User: The target is rat RWD domain-containing protein 3: MAEEMRQELSALAAIFCGPHEWEMLSCSETDGAVFRIHTTAEGLAGEDVPLELAFHLPAGYPSCLPGISVNSERLTRAQCVTVKEKLLGEARRLLSEPMVHELVLWTQQNLRHILSQTETESSNGTCTLPESSTVDGGLWMTLLRLDHMRARTKYVKVVEKWASELRLTGRLMFMGKMILILLQGDRSNIKEYLILQKTSKVDVDSSGKKCKEKMISVLSETKVQTEHKRFLAFEVKEYSTLEELQKEFETAGLQELFSECVLGLVK

The starting binder is a nanobody, numbered sequentially along its chain: EVQLVESGGGLVQTGGSLRLSCTASGSISDFLAMGWYRQVPGTQYELVAGIAGNGAIKYEDSVKGRFTISRDNAKNTLYLQMNSLKPEDTGMYYCAGDHISEPGKSWGQGTQVTVSS

Folding the sequences together gives this model.
Amino acid sequence: MAEEMRQELSALAAIFCGPHEWEMLSCSETDGAVFRIHTTAEGLAGEDVPLELAFHLPAGYPSCLPGISVNSERLTRAQCVTVKEKLLGEARRLLSEPMVHELVLWTQQNLRHILSQTETESSNGTCTLPESSTVDGGLWMTLLRLDHMRARTKYVKVVEKWASELRLTGRLMFMGKMILILLQGDRSNIKEYLILQKTSKVDVDSSGKKCKEKMISVLSETKVQTEHKRFLAFEVKEYSTLEELQKEFETAGLQELFSECVLGLVK
Amino acid sequence: EVQLVESGGGLVQTGGSLRLSCTASGSISDFLAMGWYRQVPGTQYELVAGIAGNGAIKYEDSVKGRFTISRDNAKNTLYLQMNSLKPEDTGMYYCAGDHISEPGKSWGQGTQVTVSS
């Protein structure tokens, strides 16, 4: 762990010191850090909106952008995507300096404004999905992490079914306790897939009791580039070692995605 | 997995003092931050006092000036000195910390503090 990153993490943990405000997920010297901050911000009616902000600080941070995930039980998928996109825009302005605290403060100060823009579009009877994101009509790629999978046989079938129904290709990848989903396809269909993942209750424990809320993280969302492999099917893969997983990404032209988003998850 | 074990709770009269201790099974220098939390019945846990790896300290307003958090890295122990105790300080007190290498916050089992009037 770089000393500067450790100092930022320690400061964040001290700032977000409520019992459930800070959660370290993984940390290594080569892969960086993944963590969550739970906070609240003012909504449209002045109410408190709970926010879960997940960050991936890769080894090159803050010279490169952090990975960001935004979730809230009080926001729609479109609203969370909009908040994430605004956060990434702000992160670009803050490059070269530790920025996570500033990003959290910015979110707290600007959520109401962001929501009012989305609410205006909804009031007009139009879905709030940004049409500018579909202008290229290109193929998109998204990497997801799941924190667990208790009913594996059933859940794998559901994951494959959803991918097929939404015309998405890619991989469900297992390596030890790490569970990754790589999706390629139309961006709007990827967004719908995320909604299914976040809202479905298919992964219950063996007793039938409702599990803790499943944490799913979007590690990356990018346009598919020329050097990236085009997956022709959605397949389930299991890897015995990190080297096998890394070779899969390298063969697919995704070595940068692996370095930025996957290595930080290895324990 | 790092274990945290609290001790030092008990029954005390209003105006009295208690010292809570939290001993870690591993090095507490590997925590990004540590703190004492208490559970108000029917609500979530609230922070009482916290200390970061760099030594920065934070107190809840209601205990400021009465409670002192400290740690001894050589003994792997976090302390909470509680002075001028009030009946409203009654509750279950937990030691917790954010270990850099482990997912989630590490929690102790708690120690009961009861302040009688």
């Amino acid at each position: 762990m770089a000393e500067e990153m450790r100092q930022e993490l320690s400061a964040l943990a001290a700032i977000f010191c409520g019992p459930h405000e800070w959660e370290m997920l993984s940390c290594s010297e080569t892969d960086g850090a993944v963590f969550r901050i739970h906070t609240t911000a003012e909504g449209l009616a002045g109410e408190d909106v709970p926010l879960e902000l997940a960050f991936h600080l890769p080894a090159g941070y803050p010279s490169c952008l952090p990975g960001i995930s935004v979730n809230s039980e009080r926001l729609t998928r479109a609203q969370c995507v909009t908040v994430k996109e605004k956060l990434l825009g702000e992160a670009r302005r803050l490059l070269s300096e530790p920025m996570v605290h500033e990003l959290v403060l910015w979110t707290q100060q600007n959520l109401r404004h962001i929501l009012s823009q989305t609410e205006t579009e909804s009031s007009n009877g139009t879905c709030t999905l940004p049409e500018s994101s579909t202008v290229d009509g290109g193929l998109w790629m998204t990497l997801l992490r799941l924190d667990h999978m208790r009913a594996r046989t059933k859940y794998v079938k559901v994951v494959e079914k959803w991918a097929s129904e939404l015309r998405l290709t890619g991989r469900l990848m297992f390596m030890g306790k790490m569970i990754l989903i790589l999706l390629q396809g139309d961006r709007s269909n990827i967004k719908e897939y995320l909604i299914l993942q976040k809202t479905s209750k298919v992964d219950v424990d063996s007793s039938g009791k409702k599990c803790k809320e499943k944490m799913i993280s979007v590690l990356s969302e990018t346009k598919v580039q020329t050097e990236h492999k085009r997956f022709l099917a959605f397949e389930v893969k299991e890897y015995s070692t990190l080297e096998e997983l890394q070779k899969e990404f390298e063969t697919a032209g995704l070595q940068e995605l692996f370095s930025e988003c996957v290595l930080g998850l290895v324990k | 997995e790092v274990q945290l074990v609290e001790s030092g709770g008990g029954l005390v009269q209003t105006g009295g003092s208690l010292r809570l201790s939290c001993t870690a099974s591993g090095s507490i220098s590997d925590f990004l931050a540590m703190g004492w939390y208490r559970q108000v019945p029917g609500t979530q846990y609230e922070l009482v006092a916290g200390i970061a790896g760099n030594g920065a300290i934070k107190y809840e307003d209601s205990v400021k000036g009465r409670f002192t958090i400290s740690r001894d890295n050589a003994k792997n122990t976090l302390y909470l000195q509680m002075n001028s105790l009030k009946p409203e300080d009654t509750g279950m007190y937990y030691c917790a910390g954010d270990h850099i290498s482990e997912p989630g916050k590490s929690w102790g089992q708690g120690t009961q503090v009861t302040v009688s009037s």

All structures and changes in binding discussed here are predicted rather than measured.

Judge the binder's His99→Tyr change: does binding drop?

Expert: Yes, predicted binding drops. His99, in CDR3, only grazes the target's Met24, and with the larger tyrosine the binder has no reliable placement. So faint a contact does not explain the loss. The starting design remains the reference, the best so far on which each change is made.

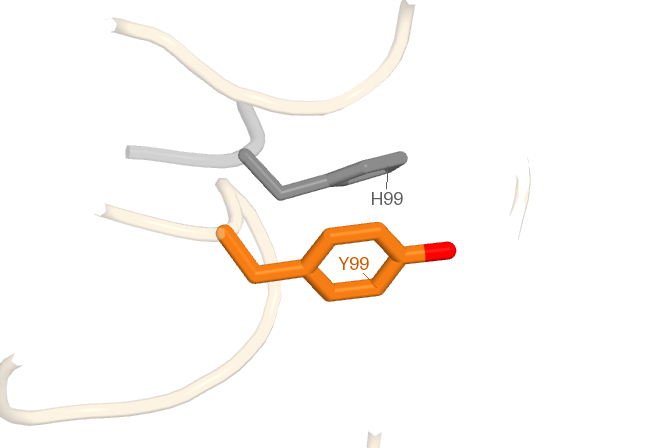
His99→Tyr is shown with the old side chain gray and the new one orange; target residues, blue in close-ups, are too distant to appear here. These views use one predicted model apiece and draw its polar contacts as dashes; the text follows the consensus of the predictions, so the two can differ.

User: Should Leu32→Val be considered a downgrade from the reference?

Expert: Yes, a large predicted downgrade. Leu32 in CDR1 rests against the target's Leu9, Ser10 and Trp22, and its backbone hydrogen-bonds to Ser10. With valine, no dependable complex emerges. Valine is also hydrophobic, but it is shorter and branches nearer the backbone, so it probably cannot fill the same space.

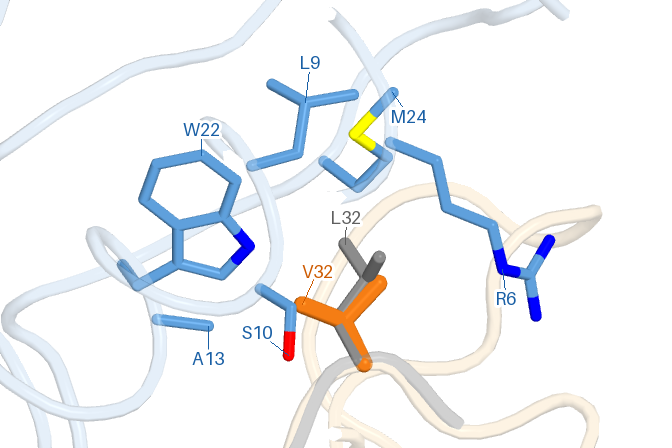
Leu32→Val is overlaid on the reference pose beside target Arg6, Leu9, Ser10, Ala13, Trp22 and Met24.

User: Asp30→Gln: good idea or bad idea for binding?

Expert: Neither, really. Modelled binding holds steady, and the reference stays. Both residues at this CDR1 position just brush the target's Arg6, which suggests that the negative charge contributes little in this design. The binder's framework Tyr37 also stops packing against target Cys17, at no evident cost.

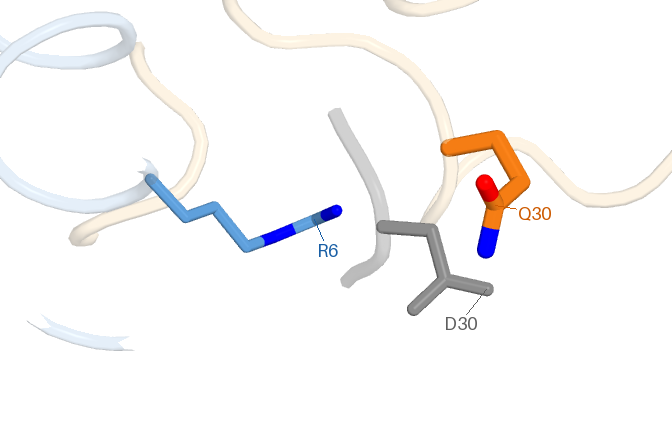
Asp30→Gln is shown with the target's Arg6.

User: What's Gly104→Ala likely to do to binding?

Expert: It is predicted to enhance it greatly, and this design becomes the reference. Gly104 in CDR3 makes a backbone-to-backbone hydrogen bond with target Met24, whereas alanine has no persistent contact with the target. The binder's Tyr37 loses its packing against target Cys17 as well, so these contacts do not explain the gain. One possibility is that alanine, which allows fewer backbone conformations than glycine, steadies the loop in a useful shape.

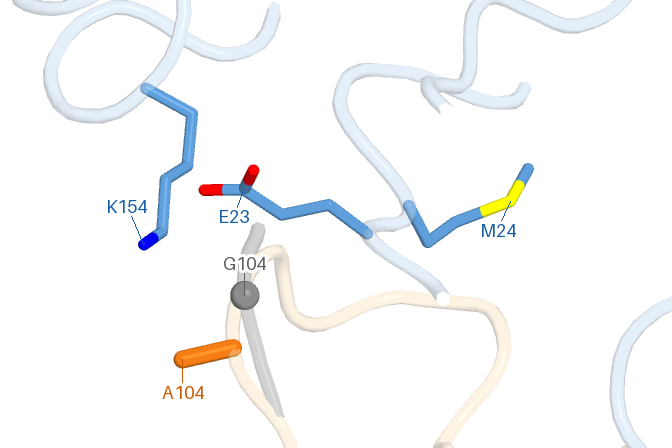
Gly104→Ala is shown near target Glu23, Met24 and Lys154.

User: Does Pro103→Tyr tend to improve or spoil binding?

Expert: It is expected to spoil it badly. In the reference, Pro103 of CDR3 shares a backbone hydrogen bond with target Met24, while the tyrosine design cannot be placed with confidence. Proline's ring restricts the backbone and may hold it ready for that bond, something a bulky, more flexible residue would do less well. Proline stays.

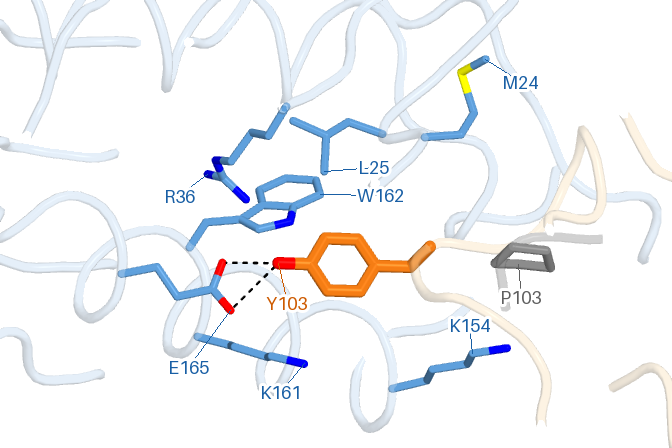
Pro103→Tyr is shown among target Met24, Leu25, Arg36, Lys154, Lys161, Trp162 and Glu165.

User: Is Leu32→Gly an improvement over the reference?

Expert: No, it is a long step backward in predicted binding. Glycine removes the entire side chain that lies against target Leu9, Ser10 and Trp22, and the binding arrangement becomes uncertain. Glycine could in principle still make the backbone hydrogen bond to Ser10, so lost hydrophobic packing, perhaps with a looser loop, is the likely cause.

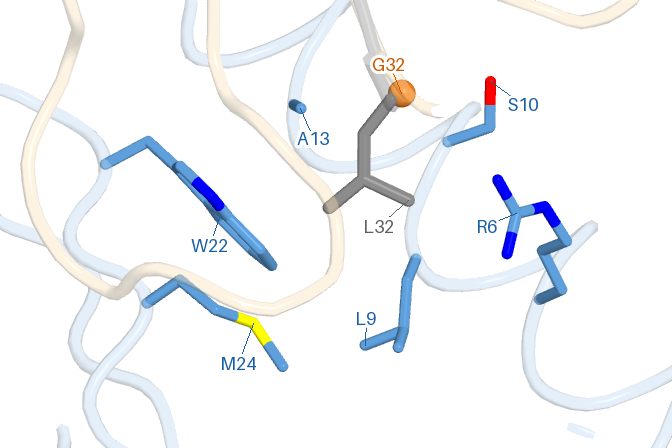
Leu32→Gly is superimposed on the reference pose, with target residues including Leu9, Ser10 and Trp22.

User: Judge Leu32→Val again, now with Ala104 in the binder: does binding drop?

Expert: Yes, computed binding drops sharply. Leucine's fit against target Leu9, Ser10 and Trp22 again gives way to a complex with no trustworthy structure. The gain in CDR3 apparently cannot make up for a shorter side chain in CDR1, and Leu32 is kept.

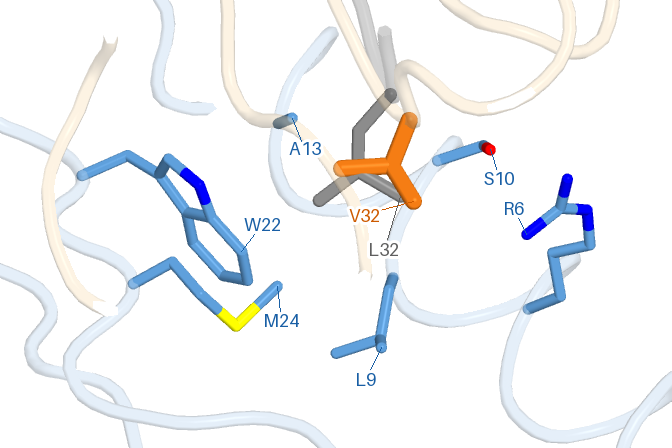
Leu32→Val is shown with target Arg6, Leu9, Ser10, Ala13, Trp22 and Met24.

User: Does Ala33→Gly count as a downgrade?

Expert: Yes, the prediction is a severe downgrade. Ala33 in CDR1 sits against Ala13 and Ala14 on a target helix, and without its methyl group the binder finds no convincing position. Glycine both removes a small nonpolar contact and frees the backbone next to the binder's Leu32, and either effect could matter.

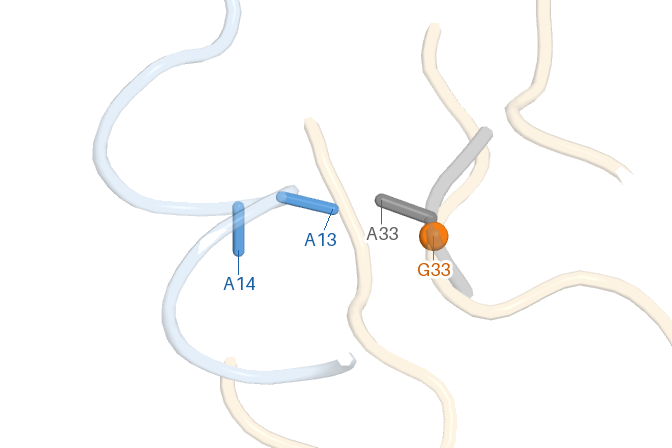
Ala33→Gly is shown beside the target's Ala13 and Ala14.

User: Pro103→Ile: good idea or bad idea?

Expert: Bad idea; predicted binding falls steeply. Proline offers its backbone hydrogen bond to target Met24, but the isoleucine design is too uncertain for contacts to be assigned. An aliphatic replacement fares as poorly as an aromatic one, which suggests that proline's backbone geometry counts for more here than hydrophobic bulk.

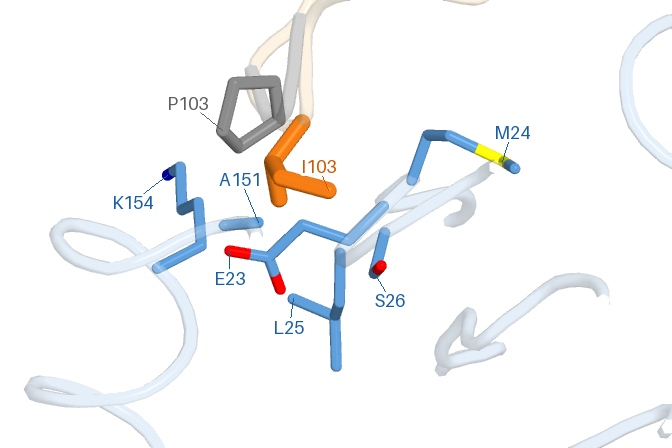
Pro103→Ile is laid onto the reference pose near target Glu23, Met24, Leu25, Ser26, Ala151 and Lys154.

User: What is Asn54→Phe likely to do?

Expert: Likely enhance binding, according to the prediction. Asn54 in CDR2 only skims target Ser10, whereas phenylalanine lies against Gln7, Ser10 and Ala11 of the target helix. Its broad, flat ring probably covers surface that the small polar amide leaves exposed. The reference now carries Asn54→Phe/Gly104→Ala.

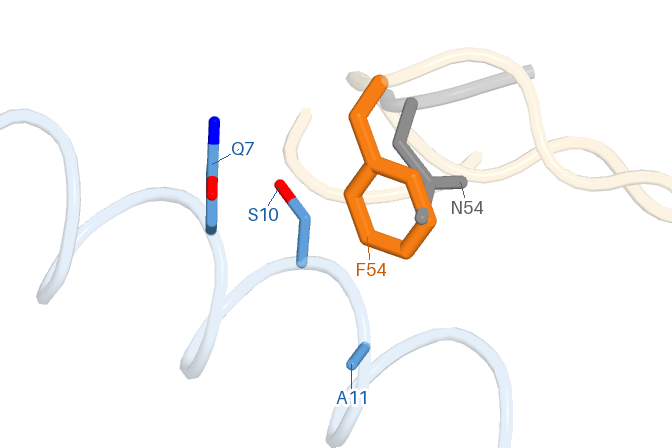
Asn54→Phe is shown with target Gln7, Ser10 and Ala11.

User: Does Ala52→Gly tend to help binding or spoil it?

Expert: It is predicted to spoil it considerably. Alanine and glycine at this CDR2 position both make only glancing contact with target Ser10 and Ala14, but things shift elsewhere. The binder's Tyr37 gains packing against target Pro19, and its Lys58 gains a hydrogen bond to the backbone of target Ile15. Meanwhile, its Asp98 no longer packs against target Ala13, and its Pro103 loses the backbone bond to target Met24. Ala52, which is kept, may therefore help seat the binder so that CDR3 can engage.

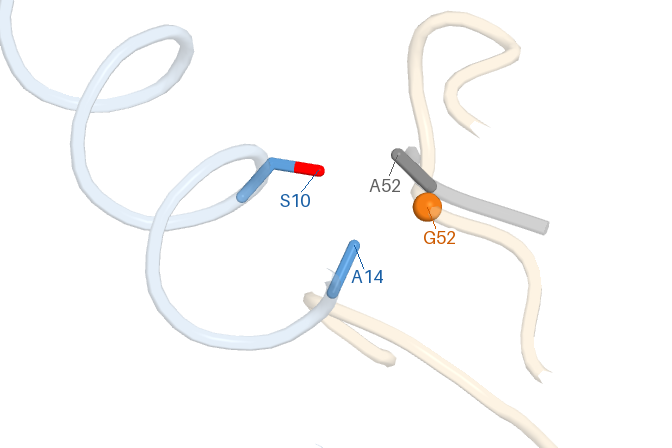
Ala52→Gly is shown next to target Ser10 and Ala14.

User: Is Phe54→Ile an improvement over the reference?

Expert: No, it is a step backward in modelled binding, so phenylalanine stays. Isoleucine still packs against target Gln7 and makes a backbone hydrogen bond to Ser10, but it gives up the ring's packing against Ser10 and Ala11. Covering the helix seems to be worth more than that bond, and hydrophobicity alone does not appear to match the ring.

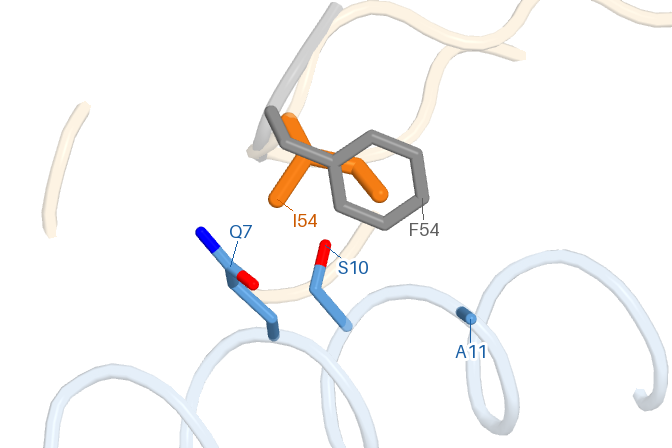
Phe54→Ile is shown alongside target Gln7, Ser10 and Ala11.

User: Judge Glu102→Met: does binding drop?

Expert: No, it is computed to hold steady, and the reference keeps glutamate. Either side chain at this CDR3 position scarcely reaches target Met24. Exchanging a charge for a nonpolar chain presumably matters little when so little of it meets the target.

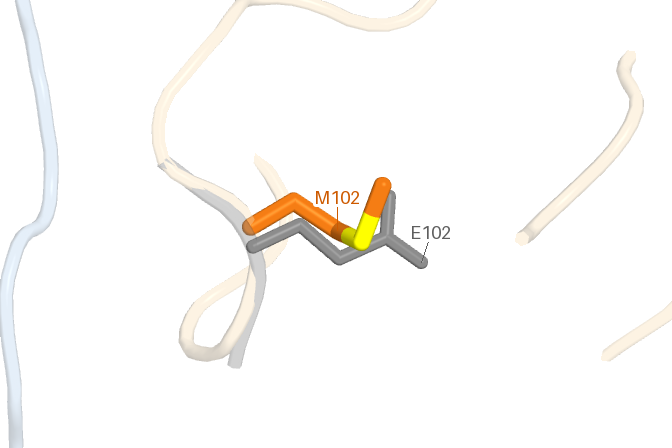
Glu102→Met is shown with no target residue near enough to draw.

User: Should Ala33→Phe be considered a downgrade?

Expert: No, it is a predicted upgrade and becomes the reference. Phenylalanine keeps alanine's contacts with target Ala13 and Ala14 and extends to Cys17, just past the helix. The binder's Phe54 loses its packing against target Gln7, yet the balance is favorable. The order of glycine, alanine and phenylalanine suggests that this site has room for more nonpolar surface and rewards it.

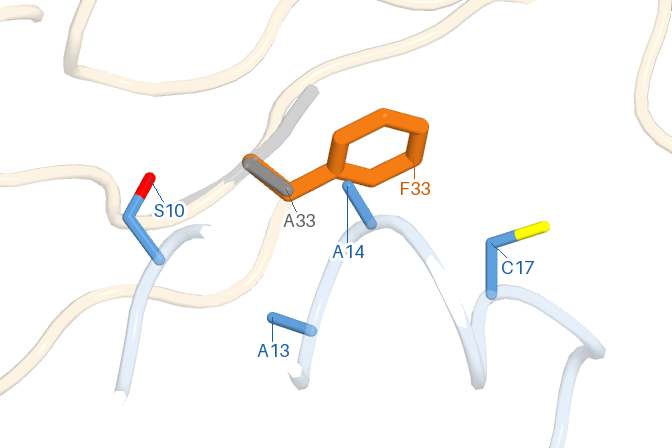
Ala33→Phe is shown with target Ser10, Ala13, Ala14 and Cys17.

User: Which design is best overall?

Expert: Ala33→Phe/Asn54→Phe/Gly104→Ala, which has a confidently modelled interface and is predicted to bind far better than the start.

Its sequence is: EVQLVESGGGLVQTGGSLRLSCTASGSISDFLFMGWYRQVPGTQYELVAGIAGFGAIKYEDSVKGRFTISRDNAKNTLYLQMNSLKPEDTGMYYCAGDHISEPAKSWGQGTQVTVSS

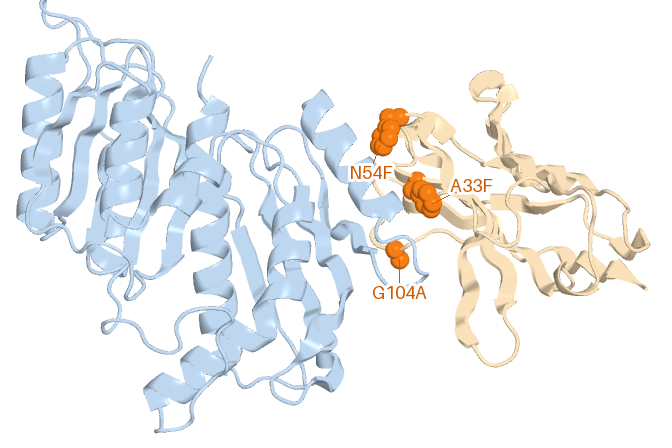
The whole final complex is shown with the target pale blue, the binder pale orange and the side chains that differ from the start as orange spheres.

User: What does this target want from a binder?

Expert: The predictions favor nonpolar coverage of the target helix from Arg6 to Ile15, along with nearby Cys17 and Trp22. On the binder, that means leucine at 32 and aromatic rings at 33 and 54. They also favor Ala52, Pro103 and Ala104, probably for loop shape, with Pro103 bonding to the backbone of target Met24.

Other contacts in the best design come from positions left untested. The binder's Tyr45, Lys105 and Trp107 gather around target Pro19, its Tyr37 and Leu47 meet Cys17, its Asp98 lies against Ala13 and Trp22, and its Ile100 reaches Met1 and Cys27. Binder positions 30 and 102 each tolerate the replacement tried, although Asp30 forms a salt bridge with target Arg6 in the best design.

The predictions argue against shortening the binder's Leu32, putting glycine at 33 or 52, and replacing Pro103 with tyrosine or isoleucine. Less strongly, they disfavor tyrosine at 99 and isoleucine in place of Phe54.